# Minibinder mutants against an Actinomycetes HTH cro/C1-type domain-containing protein

Target sequence: MSQDENLAAVVSNAAQTAAQDIGSFIRMQREAAQVSVRQLAEKAGVSNPYLSQIERGLRKPSADVLAQIAKALRLSAEVLYVRAGILEPSDPSPVRDAIINDTAITERQKQALLEIYTSFCEQNEAAQKSAATSPGSETGEESAAE

Starting minibinder, 65 residues: PPSPAFVRGWAALTPEQRRLLLTDPEYRRRGGRLPDGTLMTFEELVIAMGDANEDRREFERRRRQ

Predicted starting complex, target first:
Amino acid sequence: MSQDENLAAVVSNAAQTAAQDIGSFIRMQREAAQVSVRQLAEKAGVSNPYLSQIERGLRKPSADVLAQIAKALRLSAEVLYVRAGILEPSDPSPVRDAIINDTAITERQKQALLEIYTSFCEQNEAAQKSAATSPGSETGEESAAE
Amino acid sequence: PPSPAFVRGWAALTPEQRRLLLTDPEYRRRGGRLPDGTLMTFEELVIAMGDANEDRREFERRRRQ
Repeated sequence: MSQDENLAAVVSNAAQTAAQDIGSFIRMQREAAQVSVRQLAEKAGVSNPYLSQIERGLRKPSADVLAQIAKALRLSAEVLYVRAGILEPSDPSPVRDAIINDTAITERQKQALLEIYTSFCEQNEAAQKSAATSPGSETGEESAAE
Repeated sequence: PPSPAFVRGWAALTPEQRRLLLTDPEYRRRGGRLPDGTLMTFEELVIAMGDANEDRREFERRRRQ
């Protein structure tokens, strides 16, 4: 088994993961809107079996198909394009940009910092969804002890 | 011989779906249409229709709850 075959498998796996991400996102938004796969397929102008395959991550939708799905679900097409990897997010992240562009640390160290930062962002988003209270820290790394 | 995925997809179809796939070319063409104007192969369509049936059942289960 050659190293070229291993690299191709890694690249193929990454592309499949991206397709699964957009498919699961579409399904989640459709279910939140209480719309069936058949109803969404009708509104988006695609066949029911095709849309089911998109949601399962088994087919990659084109930008045109994503735009029709976004319209049918009353979402911004940009949201779907970002999830599909067609478009970079428009919201800046000064912290991520600073880490990416830094010259004082290695790429491995940058990756570790980005993973930590993303984890904190996800934690804070979860807290916002469930809490009547805000997180305990204002600007520091200090958290409210309980 | 048909793939395991095709066998599972065929089994997931209703008897009416199987009948229409075998007897109605327009039914096959409508279900298998892709946005670029090409058609799924028969095996691809059967697999995808089986997936769509599972998705419909899941949607119906969630609405009852």

The site on this helix-turn-helix protein combined a hydrophobic patch at P49 and Y50 with polar S52 and Q53 and the arginines R27, R56 and R59. The starting binder covered it mainly with helix 4 and the preceding loop, reaching target E31 and Q34 to S36 with the end of that helix.

All effects on binding described here came from structure prediction, not from experiment. Each mutant was built on and compared with the reference, the best design up to that point. Mutations always refer to the binder.

## 1. A48D+F59L

A48D+F59L appeared to leave predicted affinity far lower. Binder A48 had rested against target P49 and Q53, and binder F59 against target Q34, V35 and S36. The mutant could not be placed reliably. Burying a charge or losing the aromatic ring could each have been responsible.

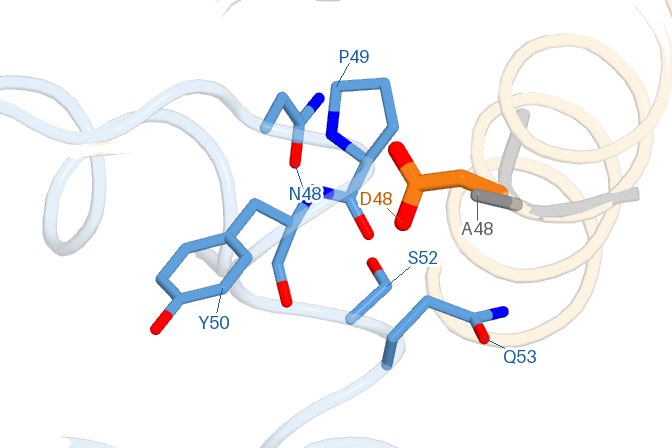
A48D overlaid on the reference pose, with the old side chain in gray, the new one in orange and target residues, including P49 and Q53, in blue. In every panel, a dashed line is a polar contact in that particular model; the text goes by what most predictions agree on, which may be fewer bonds.

## 2. D51Y+Q65R

Predicted affinity after D51Y+Q65R stood far below that of the reference. Binder D51 had made a hydrogen bond to target Q53 and a salt bridge to target R56, whereas binder Q65 had no stable contact. No dependable pose emerged, and the lost carboxylate was the likelier cause.

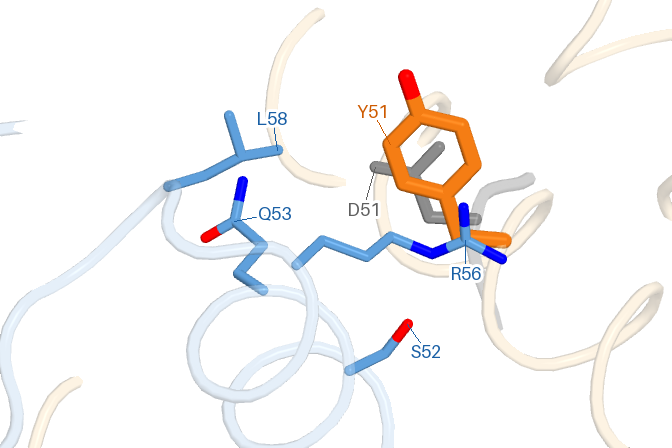
D51Y beside target S52, Q53, R56 and L58.

## 3. D51Y

For D51Y alone, the prediction was greatly weakened binding. The pose was again uncertain, so this mutation did harm without Q65R. A bulky, neutral tyrosine cannot replace aspartate's charge pairing with target R56, which probably mattered.

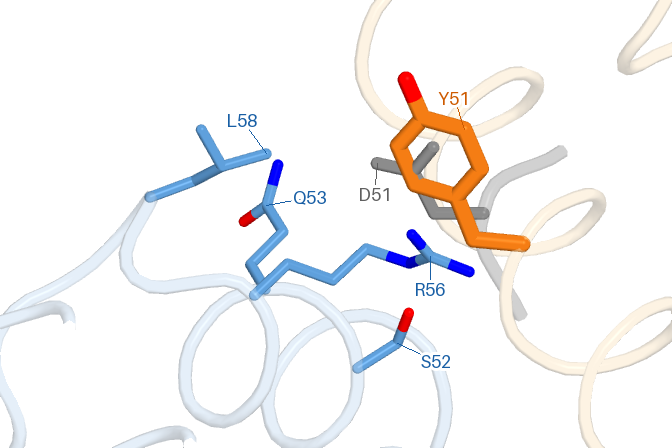
D51Y as a single mutation, near target Q53 and R56.

## 4. E44W+R63S

The binder was altered by E44W+R63S, and its modelled grip loosened sharply. Binder E44 had formed a salt bridge with target R59, while binder R63 had no lasting partner. Losing that bridge was a plausible cause, but the mutations were not separated and the complex was too uncertain to inspect.

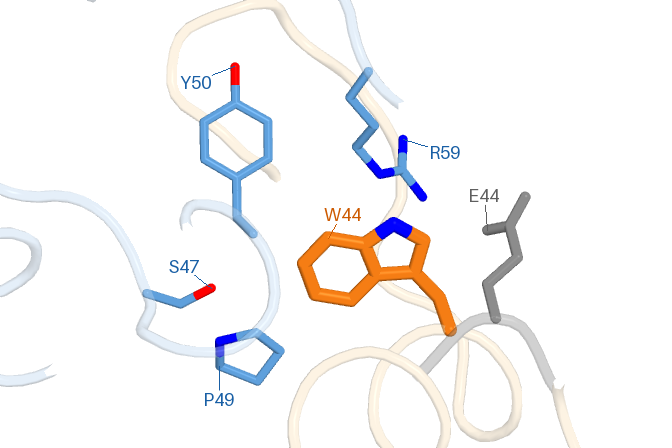
E44W overlaid on the reference pose, near target P49, Y50 and R59.

## 5. D55T

The computed change in binding for D55T was a large decrease. Binder D55 had paired with target R27 and R56 and hydrogen-bonded to target S52. Neutral threonine gave no credible pose, suggesting that attraction to the arginines outweighed any repulsion from nearby target E55.

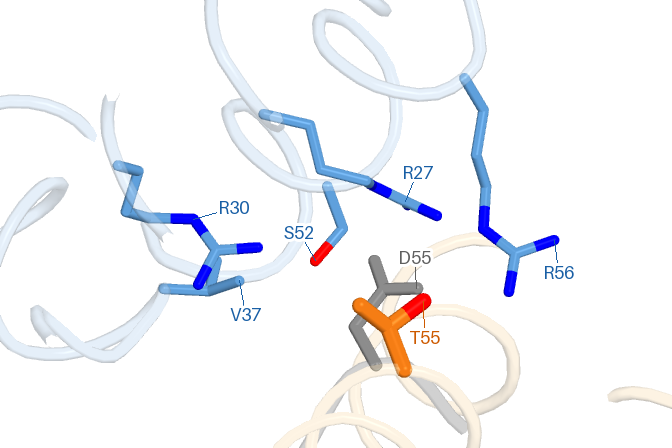
D55T overlaid on the reference pose, near target R27, S52 and R56.

## 6. R56E

The predicted effect of R56E on affinity was strongly beneficial. Binder R56 had made no persistent contact, but glutamate hydrogen-bonded to target S36 and the backbone of target R38. The backbone of binder A52 also gained a hydrogen bond to target S52. An acid probably suited this spot because a target helix begins there, exposing backbone amides, and target R38 is positive. This mutant became the reference.

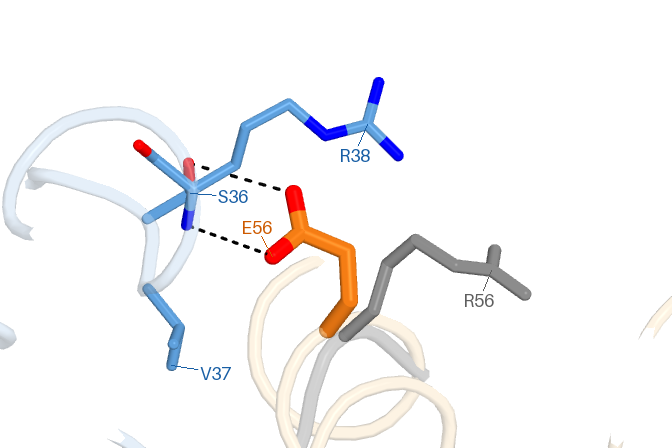
R56E beside target S36, V37 and R38.

## 7. T38S+D51Y

T38S+D51Y seemed to leave computed affinity lower. Binder position 38 had no regular target contact with either side chain. Binder Y51 lay against target R56 and L58 but lacked the aspartate's salt bridge and hydrogen bonds, and binder M40 lost touch with target R59. Ring packing was apparently a poor substitute for those polar contacts.

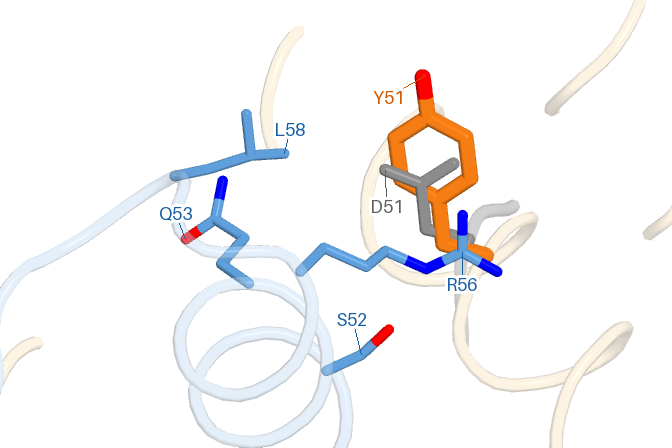
D51Y with target Q53, R56 and L58.

## 8. L34F+L45S

After L34F+L45S, modelled affinity fell far short of the reference. Binder F34 kept the leucine's contacts with target Y50 and R59, but binder S45 no longer reached target P49. Binder M40 also came away from target P49 and Y50, and binder G31 lost its backbone hydrogen bond to target S47. Either mutation may have disturbed the cover over the hydrophobic patch.

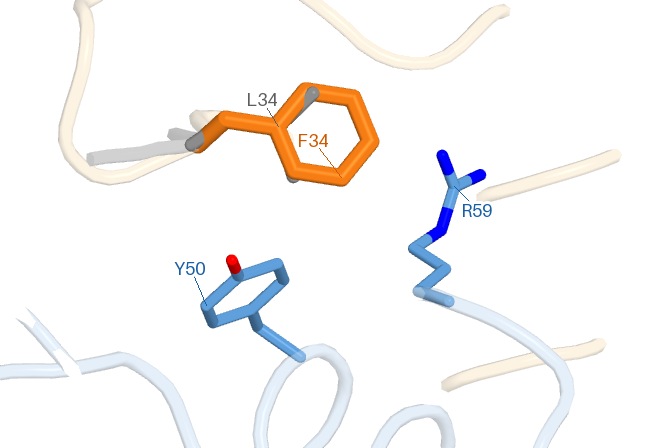
L34F beside target Y50 and R59.

## 9. A48H

A48H was predicted to bind much more weakly than the reference. Histidine still touched target P49 and Q53 and added a hydrogen bond to the latter. However, binder D51 and A52 lost their hydrogen bonds to target Q53 and S52, respectively, and binder M40 left target R59. The larger side chain probably displaced its neighbours.

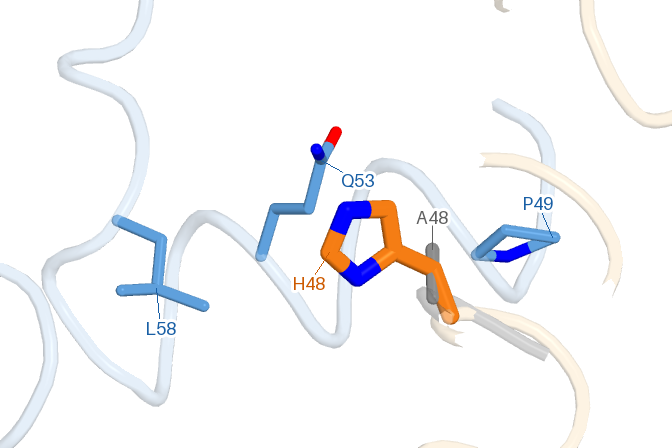
A48H among target P49, Q53 and L58.

## 10. A48S+E56V

With A48S+E56V, the binder's predicted hold slackened greatly, and no trustworthy pose remained. Serine put a hydroxyl where alanine had met target P49 and Q53. Valine's side chain could not supply glutamate's hydrogen bonds to target S36 and R38. Both mutations may have contributed.

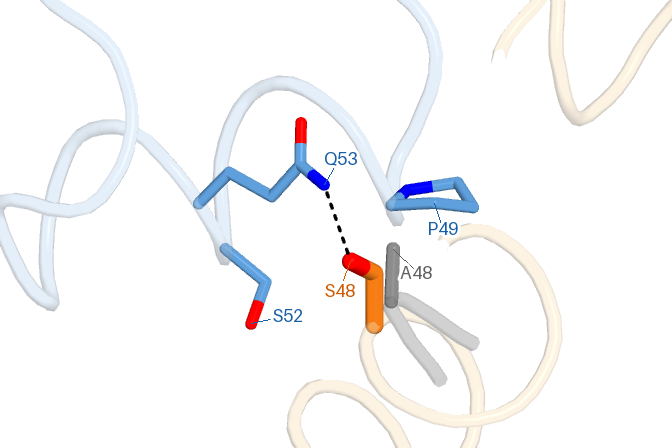
A48S near target P49, S52 and Q53.

## 11. L34D+F59Q

L34D+F59Q brought a steep decrease in computed binding. Binder L34 had leaned on target Y50 and R59, and binder F59 on target Q34 to S36. The mutant's placement was unresolved, but polar replacements plausibly weakened packing at both ends of the interface.

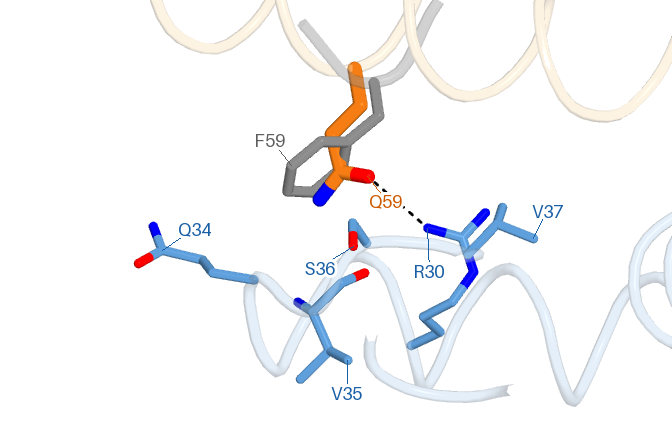
F59Q beside target Q34, V35 and S36.

## 12. P35E+R63F

The expected effect of P35E+R63F on affinity was beneficial. Binder E35 kept the proline's contacts with target Y50 and V65, added packing against target P61 and S62, and hydrogen-bonded to Y50 and to S62, including its backbone. Binder F63 settled against target E31 and Q34, where arginine had made no lasting contact.

These gains apparently outweighed the loss of binder M40's contact with target R59 and binder D51's backbone hydrogen bond to target R56. Neither mutation was tested alone, and both passed into the new reference alongside R56E.

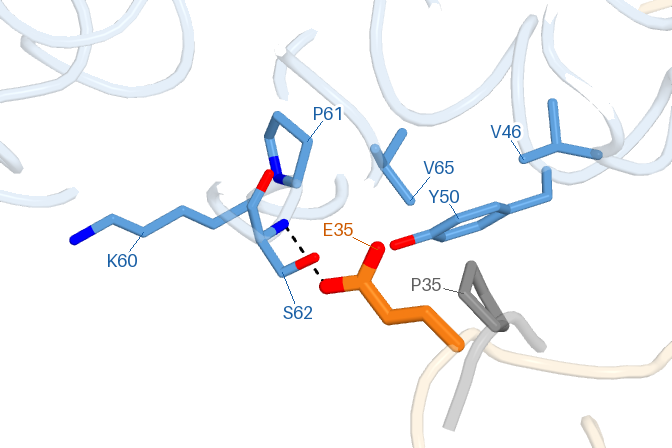
P35E among target Y50, P61, S62 and V65.

## 13. A48V+F59H

A48V+F59H appeared to leave modelled affinity much lower, with no well-defined complex. Branched valine may have crowded target P49 and Q53, while the more polar histidine may have fitted target Q34 to S36 less well than phenylalanine.

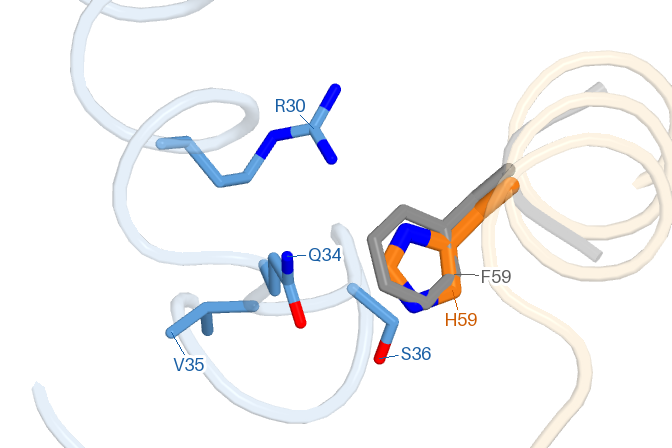
F59H near target R30, Q34, V35 and S36.

## 14. M40R+E56R

Computed affinity after M40R+E56R stood far beneath that of the reference. Binder M40 had covered target P49 and Y50, and binder E56 by now had a salt bridge to target R38 as well as its hydrogen bonds. No reliable pose was found. The new arginines probably disrupted these contacts while adding positive charge opposite an arginine-rich surface.

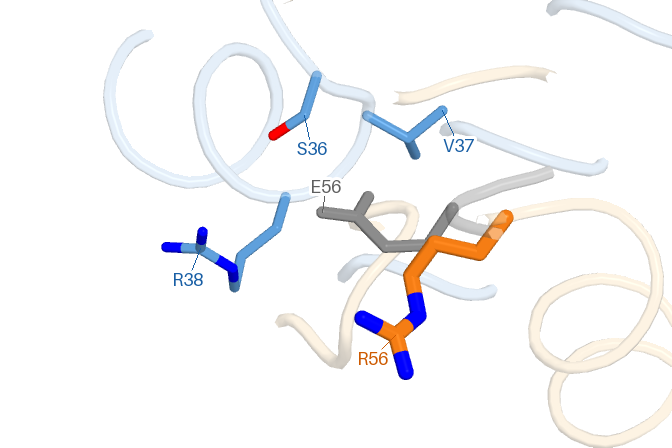
E56R overlaid on the reference pose, beside target S36, V37 and R38.

## 15. A48I+E54S

For A48I+E54S, the prediction was much weaker binding, without a settled pose. Isoleucine added bulk next to target P49 and Q53, and serine removed the salt bridge that binder E54 made with target R56 in the reference. Their effects could not be separated.

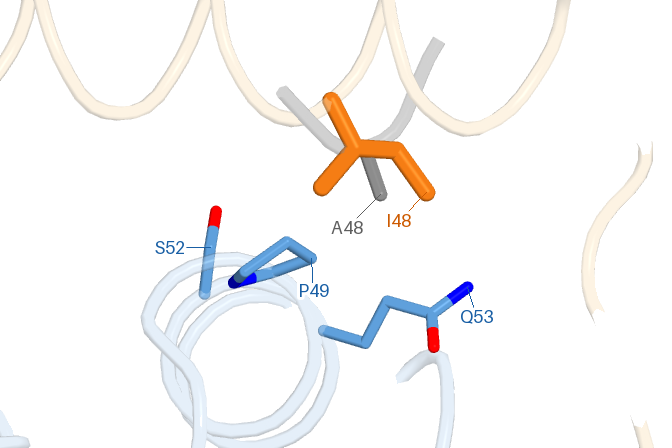
A48I near target P49, S52 and Q53.

## 16. E35D+E44P

E35D+E44P loosened the binder's computed grip severely and left its position uncertain. The shorter aspartate may have failed to reach target Y50 and S62. Proline removed the charge that paired with target R59 and may also have distorted binder helix 4.

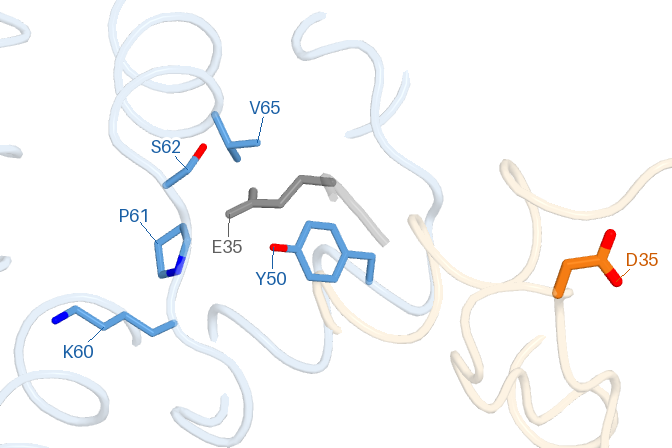
E35D overlaid on the reference pose, near target Y50, P61 and S62.

## 17. A48L

The predicted change in binding for A48L was a large decrease, and the binder found no convincing placement. Leucine is nonpolar and helix-friendly like alanine, so this single mutation pointed to a lack of room against target P49 and Q53.

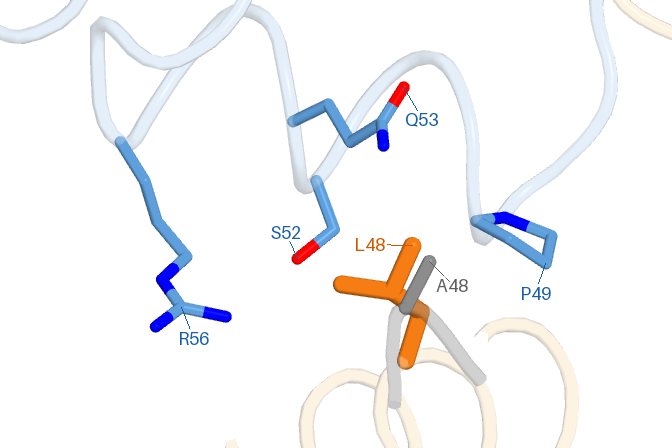
A48L among target P49, S52, Q53 and R56.

## 18. L34Y

The modelled effect of L34Y on affinity was strongly detrimental. Tyrosine contacted target Y50 and R59 as leucine had, and binder E56 even gained packing against target R38. The contacts did not explain this result.

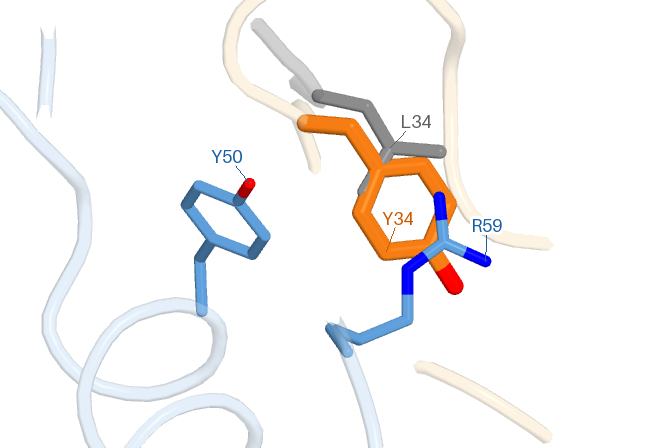
L34Y beside target Y50 and R59.

## Final design and what the target wants

The best design carried P35E+R56E+R63F. It was predicted to bind far better than the start, with a confidently modelled interface.

Final sequence: PPSPAFVRGWAALTPEQRRLLLTDPEYRRRGGRLEDGTLMTFEELVIAMGDANEDEREFERRFRQ

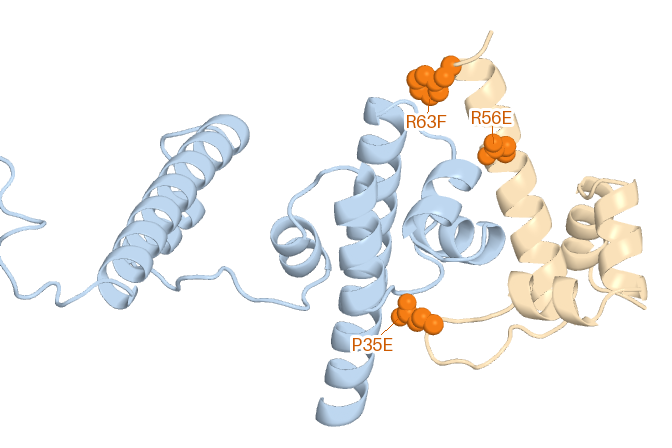
The final complex, with the target in pale blue, the binder in pale orange and binder E35, E56 and F63 as orange spheres.

The predictions favored acidic side chains facing the target's arginines and hydrogen-bond donors. Single mutations supported binder D51 against target Q53 and R56, binder D55 against target R27 and R56, and binder E56 against target S36 to R38. Support for binder E35, E44 and E54 came only from paired mutations.

Around target P49 and Y50, the predictions favored a close nonpolar cover from binder L34, M40, L45 and A48, with the untested M49 alongside. Every mutant that replaced A48 fared far worse, as did every one that replaced L34. Binder F59 and F63 supplied aromatic packing around target Q34, although neither was varied alone.

By these predictions, a design should avoid anything larger than alanine at binder position 48, a ring in place of L34 or D51, and neutral or positive replacements for the interface acids.